# Reshaping a minibinder for adenylyl-sulfate kinase

The target was adenylyl-sulfate kinase from Streptomyces.

Target sequence: MPVPARPGATVWLTGLPGAGTSGIAAELAARIRAEGHRAEVLDGDEIDAGLPAGPGSSRADRDARVRRVGMVAEVLARNGVIVLVPDRAPGRDARDGVRLRHDLARVPYLEVHVAAPVAARAAREAGGLPTRRAAGAPAGAAGVTGVAGDPYEPPDCPDLRLETHRRTPAESADAVHALLTERGLL

Starting binder: MEEISKEAKEQMKAITKIVYRILLKSIGDEEELKKEMEEFRKYLLELFKEEEEERKKREKRKRR

Predicted starting complex, target first:
């Protein structure tokens, strides 16, 4: 007796640098797989593996990467995979474009805003000049809102907002798992 | 016409391989897999062409 395939979905975990999105995605993927579902983490490093990165960190460069990752996520999710995307994706327009594309394809899309206070992010990266990043990045007067010249634009209406400064990655993953269950996607 | 850089072609190939490996596990029908991969490659090429055009416009403005 064939069991109807459960549809996939894309879960985009957006947040400021150091918010912990990759850790949350890893914990959630492990749990979903343990429950017998297909899960994949689309980490920017994996997409960039063996590829020349685009120049710099301009808004255009980051928007292009967001669109690429979104297309990969869409095709995987359309085929029954729960796709977890831990990507800062600072530009709201690029994120909204990915959502629109998913909506047009009738592929479920969930946006999770991973919010962590600046102090908690700095503590997580302790051991030096945690707010400076690489020596070259903050020289352009980058603010708390993002990379220099490309401020972070938080989502207006995320499907879930997580405050992660008081949670382990596993606890944050539980919250996203509950959202997926509530929406009938698990 | 040379609208797609060598680096972009390499990126497209790498991304396509990732998608293929994952979809091979998900799609048992060889015809369905082929169709999904053809559609994906087509959309990916269109995206990369748009990105190259935008990057060239940005570079021209910086020079002028």
């Amino acid at each position: 007796m064939p069991v109807p395939a459960r549809p996939g979905a894309t879960v985009w975990l957006t947040g400021l640098p150091g918010a912990g999105t990759s850790g949350i995605a890893a914990e959630l993927a492990a749990r979903i797989r343990a429950e017998g579902h297909r899960a994949e983490v689309l980490d920017g490093d994996e997409i960039d593996a063996g590829l020349p990165a685009g120049p710099g960190s301009s808004r255009a460069d980051r928007d292009a990467r967001v669109r690429r990752v979104g297309m990969v996520a869409e095709v995987l999710a359309r085929n029954g995979v729960i796709v977890l995307v831990p990507d800062r994706a600072p530009g709201r327009d690029a994120r909204d474009g990915v959502r629109l594309r998913h909506d047009l394809a009738r592929v479920p899309y969930l946006e999770v805003h991973v919010a962590a206070p600046v102090a908690a992010r700095a503590a997580r990266e302790a051991g030096g000049l945690p707010t400076r990043r690489a020596a070259g990045a903050p020289a352009g007067a980058a603010g708390v809102t993002g990379v220099a010249g490309d401020p972070y634009e938080p989502p207006d209406c995320p499907d879930l907002r997580l405050e992660t400064h008081r949670r382990t990655p596993a606890e944050s993953a539980d919250a996203v798992h509950a959202l997926l269950t509530e929406r009938g996607l698990l | 016409m040379e609208e797609i850089s060598k680096e972009a072609k390499e990126q497209m190939k790498a991304i396509t391989k990732i998608v293929y490996r994952i979809l091979l596990k998900s799609i048992g029908d060889e015809e369905e897999l082929k169709k999904e991969m053809e559609e994906f490659r087509k959309y990916l090429l269109e995206l990369f062409k748009e990105e190259e055009e935008e990057r060239k416009k940005r570079e021209k403005r910086k020079r002028r």

All structures and binding effects described here were computed, not measured.

## The ends of the binder's helices

The first candidate combined L23V and K25Y in the binder's first helix. Leu23 had rested against the target's Leu76 and Asn79, and Lys25 against its Arg38. Computed binding went down sharply, and the binder could not be placed reliably. The shorter valine may have lost nonpolar contact, but neither mutation could be blamed individually.

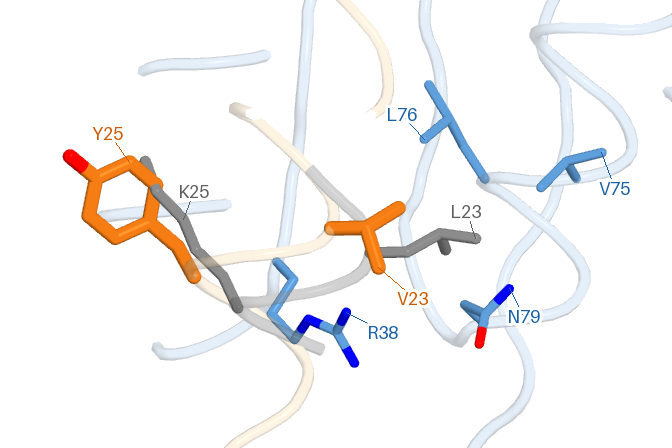
L23V and K25Y, with old side chains gray and new ones orange, beside target Arg38, Val75, Leu76 and Asn79 in blue. The close-ups each come from a single predicted structure, whose polar contacts are dashed; a bond that most other predictions lack is treated as absent in the text.

In the second helix, F48W replaced a phenylalanine that lay against target Arg68. This candidate ranked far lower than the starting design. No dependable bound arrangement emerged, so crowding by the larger indole ring was only a guess.

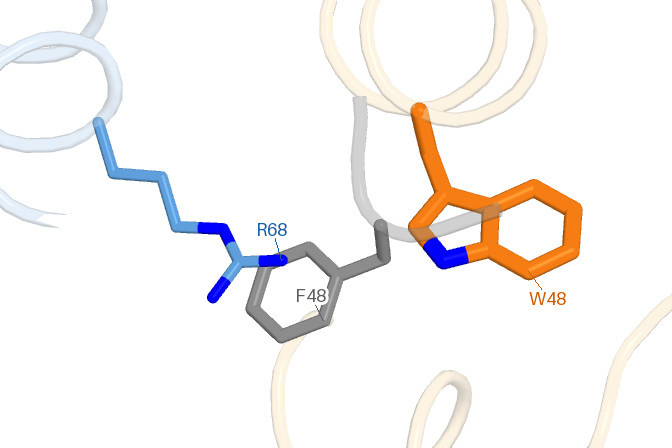
F48W beside target Arg68.

## Along the target's strand

Next came I22M with E39Q. Binder Ile22 had contacted target Glu40 and Leu76, while binder Glu39 only grazed target Arg78. The ranking hardly moved, and the starting sequence remained the working design. Methionine touched target Leu42 and Leu76, plausibly trading one contact for a comparable one, and glutamine stayed at the margin.

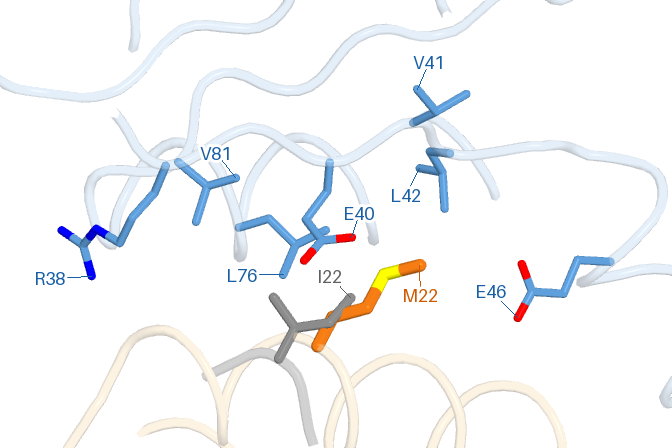
I22M among target residues including Glu40, Leu42 and Leu76.

I18Y changed an isoleucine that scarcely reached target Glu46. The mutation was expected to enhance affinity and entered the working design. Tyrosine lay against target Leu42 and Val72, suggesting that its ring spanned a gap to nonpolar surface that isoleucine had left unused. Burying such surface away from water generally favors association.

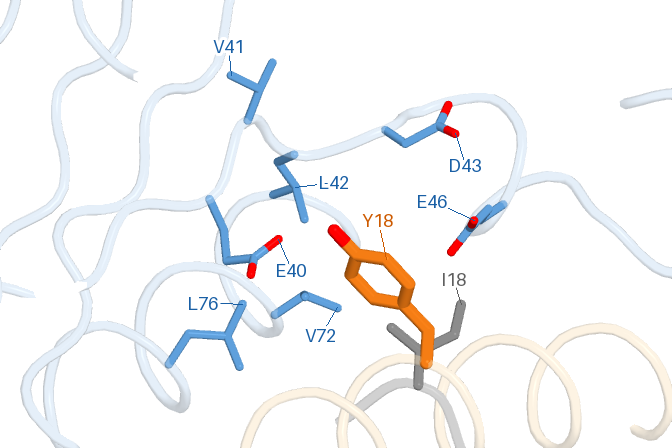
I18Y with target residues including Leu42, Glu46 and Val72.

## Around the interface's charged rim

E10K reversed the charge of a binder residue with no lasting target contact. Computed binding stayed about level, and the mutation was not kept. Lysine found no steady partner either, probably explaining why the charge mattered little.

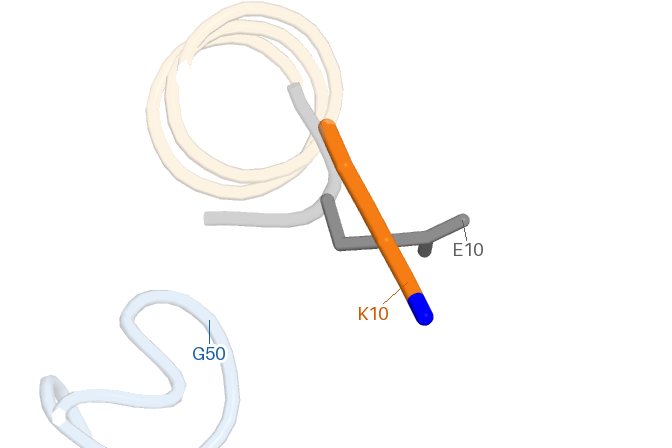
E10K near target Gly50.

Binder Leu47, which leaned on target Arg68 and Met71, became lysine in L47K. The candidate ranked alongside the working design and was set aside. Lysine retained the methionine contact, perhaps because the hydrocarbon stretch below its charged tip could partly stand in for leucine. Binder Tyr43 also gained a hydrogen bond to target Arg101.

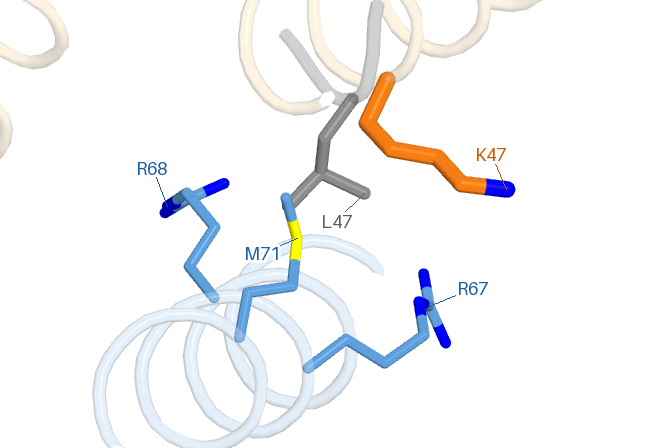
L47K beside target Arg67, Arg68 and Met71.

E36K and E51L were tried together. Binder Glu36 had formed a salt bridge with target Arg78 and a hydrogen bond with target Asn79; binder Glu51 had touched target Ala64 and paired with target Arg68. Predicted affinity was essentially unchanged, and neither was retained. Lysine touched the target's Asn79, leucine met its Ala64, Arg67 and Arg68, and binder Glu50 gained a salt bridge to target Arg67. These contacts may have offset the lost ones.

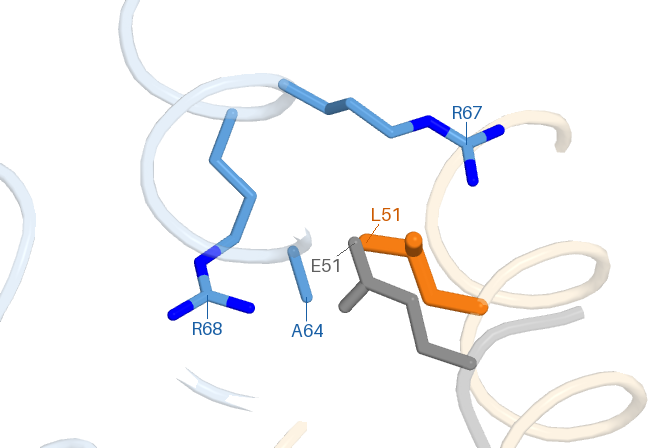
E51L beside target Ala64, Arg67 and Arg68.

## The strand and the far ends of the site

Y18I and R58Q altered the tyrosine lying on target Leu42 and Val72 and an arginine that brushed target Ala60 and Asp61. Computed binding went down steeply, so both were discarded. Isoleucine only skimmed target Ile47, and glutamine had no stable contact. Given the earlier result for I18Y alone, losing the ring probably mattered, although R58Q could have contributed.

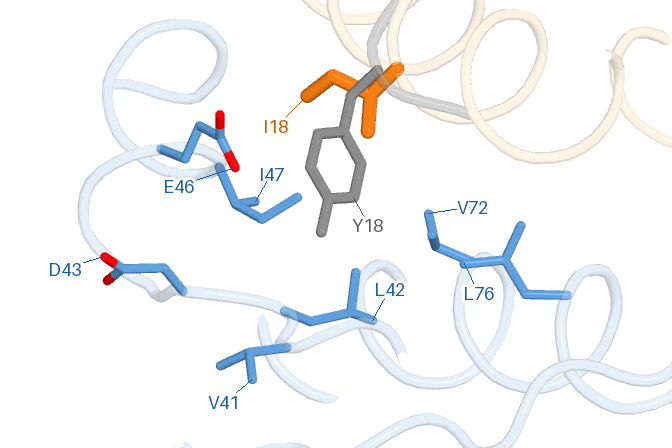
Y18I with target residues including Leu42, Ile47 and Val72.

Another candidate paired S26V with E51I. Binder Ser26 had hydrogen-bonded to target Arg38, and binder Glu51 still met target Ala64 and Arg68. It ranked higher and became the working design, with Tyr18 retained. Valine nestled against target Arg38 and Asn79, isoleucine kept the contact with target Ala64, and binder Leu47 and Glu50 engaged target Arg67. Closer packing may have outweighed the lost polar bonds, but neither mutation was tested alone.

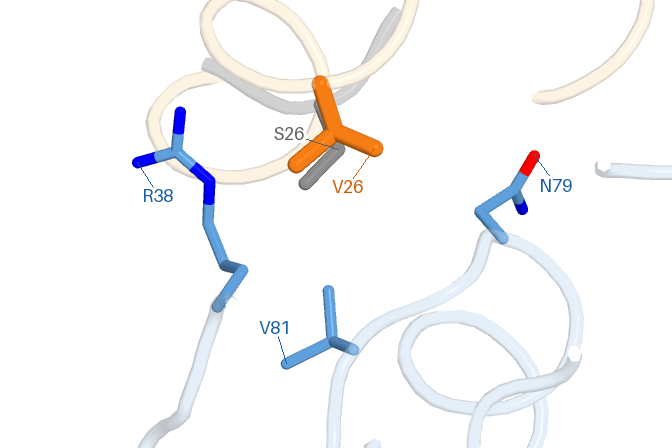
S26V beside target Arg38, Asn79 and Val81.

## Loops on both partners

G28P put proline into the loop between the binder's helices, where glycine had made no persistent target contact. No appreciable change in affinity was predicted, and glycine stayed. Proline also remained clear of the target, and the loop apparently tolerated its more restricted backbone.

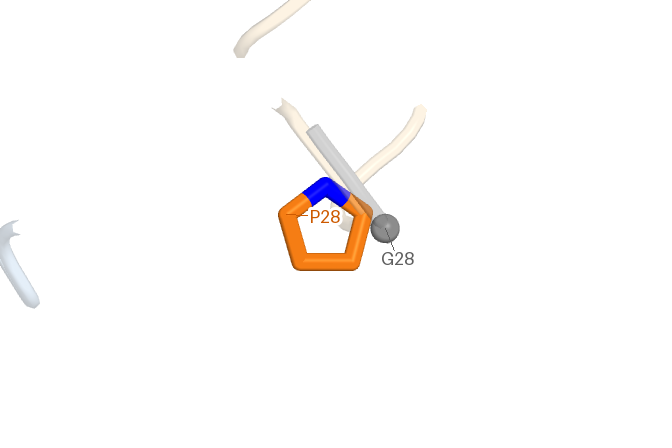
G28P, with no target residue near enough to be drawn.

Q11L arrived with I27L. Binder Gln11 had hydrogen-bonded to the target's Asp48 and touched its Leu51, while binder Ile27 rested on target Asn79. This candidate roughly tied with the working design and was not adopted. Binder Leu11 met target Pro52, Gly54 and Arg68, possibly compensating for the missing hydrogen bond, and Leu27 preserved its predecessor's contact.

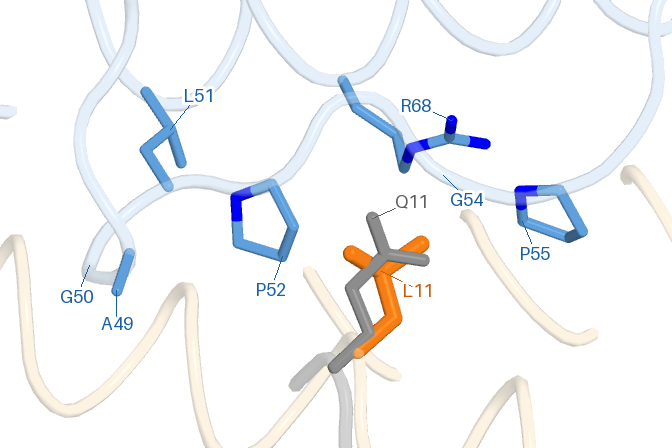
Q11L with target residues including Leu51, Pro52, Gly54 and Arg68.

## The nonpolar center

I22F placed an aromatic ring where isoleucine had contacted target Glu40 and Leu76. It was expected to reduce affinity and was dropped. Phenylalanine touched the same residues, and binder Arg21 even gained a salt bridge to target Glu46, so the contacts did not explain the decline. Since flexible methionine had been tolerated earlier, the rigid ring may have fitted less comfortably.

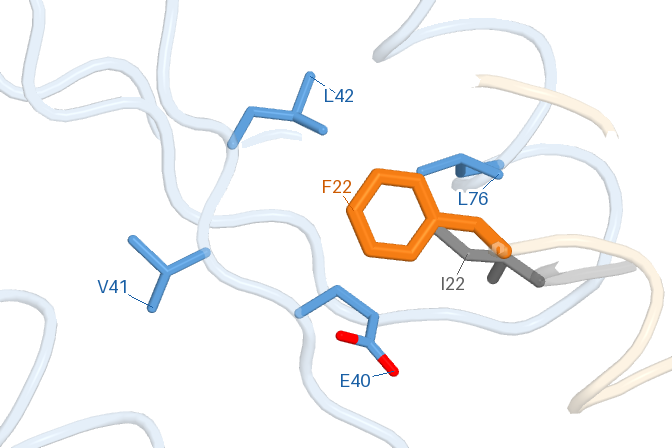
I22F beside target Glu40, Val41, Leu42 and Leu76.

Binder Val19, seated on target Val72 and Val75, was enlarged by V19Y. The candidate ranked far lower, and valine stayed. Tyrosine contacted target Ile47 and Val72, but the binder shifted, and its Tyr18 lost hold of target Leu42 and Val72. The side chain that had helped at position 18 was probably too bulky one residue along.

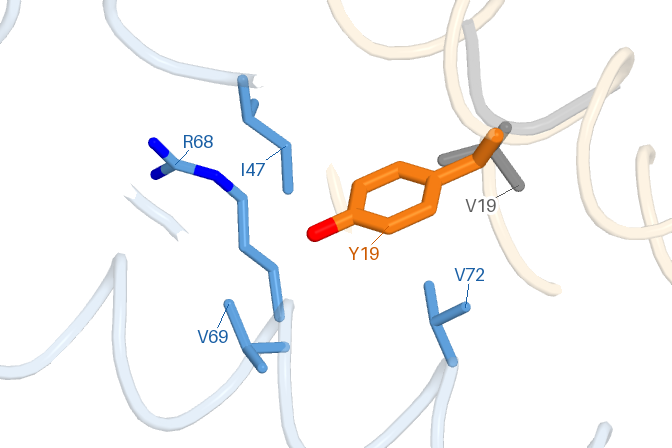
V19Y, with the old binder superimposed on the new placement, near target Ile47, Arg68, Val69 and Val72.

F40E introduced a charge where binder Phe40 had covered target Met71, Val72 and Val75. Computed binding went down a long way, leaving the working design unchanged. Glutamate still touched the target's Val75 but bonded with its Arg78 and Asn79; the binder moved, and its Glu36 lost those same bonds. The nonpolar patch likely needed a nonpolar cover, which a new salt bridge could not replace.

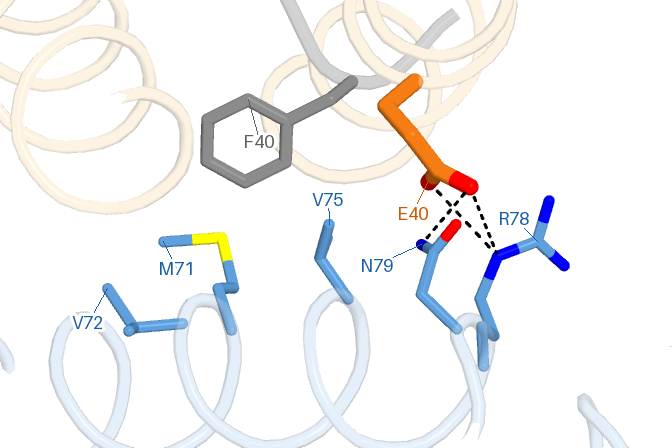
F40E beside target Met71, Val72, Val75, Arg78 and Asn79.

F40Y added just a hydroxyl to that ring over target Met71, Val72 and Val75. This too was expected to reduce affinity greatly and was rejected. Tyrosine kept the target's Met71 and Val75 but lost its Val72. As with glutamate, a polar group probably suited this site poorly, and the added length may have hindered packing.

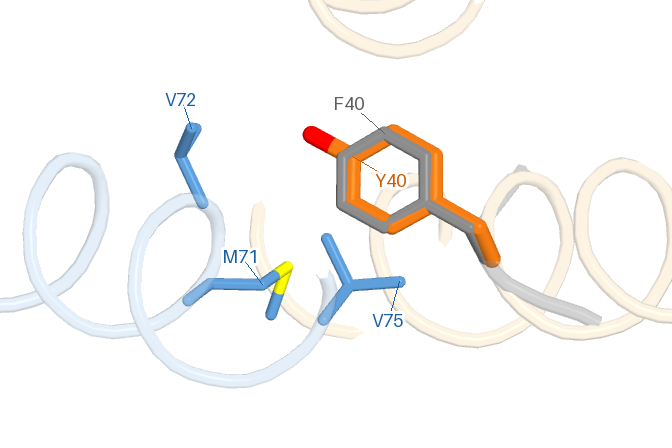
F40Y beside target Met71, Val72 and Val75.

## What the target's surface favored

The best design carried I18Y, S26V and E51I. It ranked far higher than the start, with a confidently predicted interface.

Final binder: MEEISKEAKEQMKAITKYVYRILLKVIGDEEELKKEMEEFRKYLLELFKEIEEERKKREKRKRR

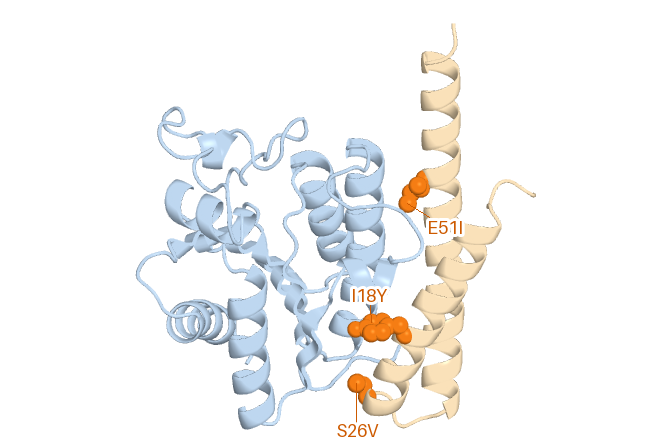
The final complex, with the target pale blue, the binder pale orange and the side chains changed from the start as orange spheres.

The predictions favored a closely fitted cover over target Leu42, Met71, Val72, Val75 and Leu76. On the binder, that meant tyrosine's reach at 18, a small nonpolar side chain at 19, a nonaromatic hydrophobic one at 22 and phenylalanine at 40. They also favored retaining binder Phe48 and, less certainly, Leu23 and Lys25. Branched nonpolar residues at binder positions 26 and 51 were favored as a pair.

At the rim, binder Glu36 and Glu39 paired with target Arg78, and binder Glu50 and Glu54 with target Arg67, although several rim and loop mutations made little computed difference. The predictions argued against aromatic rings at binder positions 19 and 22, tryptophan at 48, and a charge or hydroxyl at 40.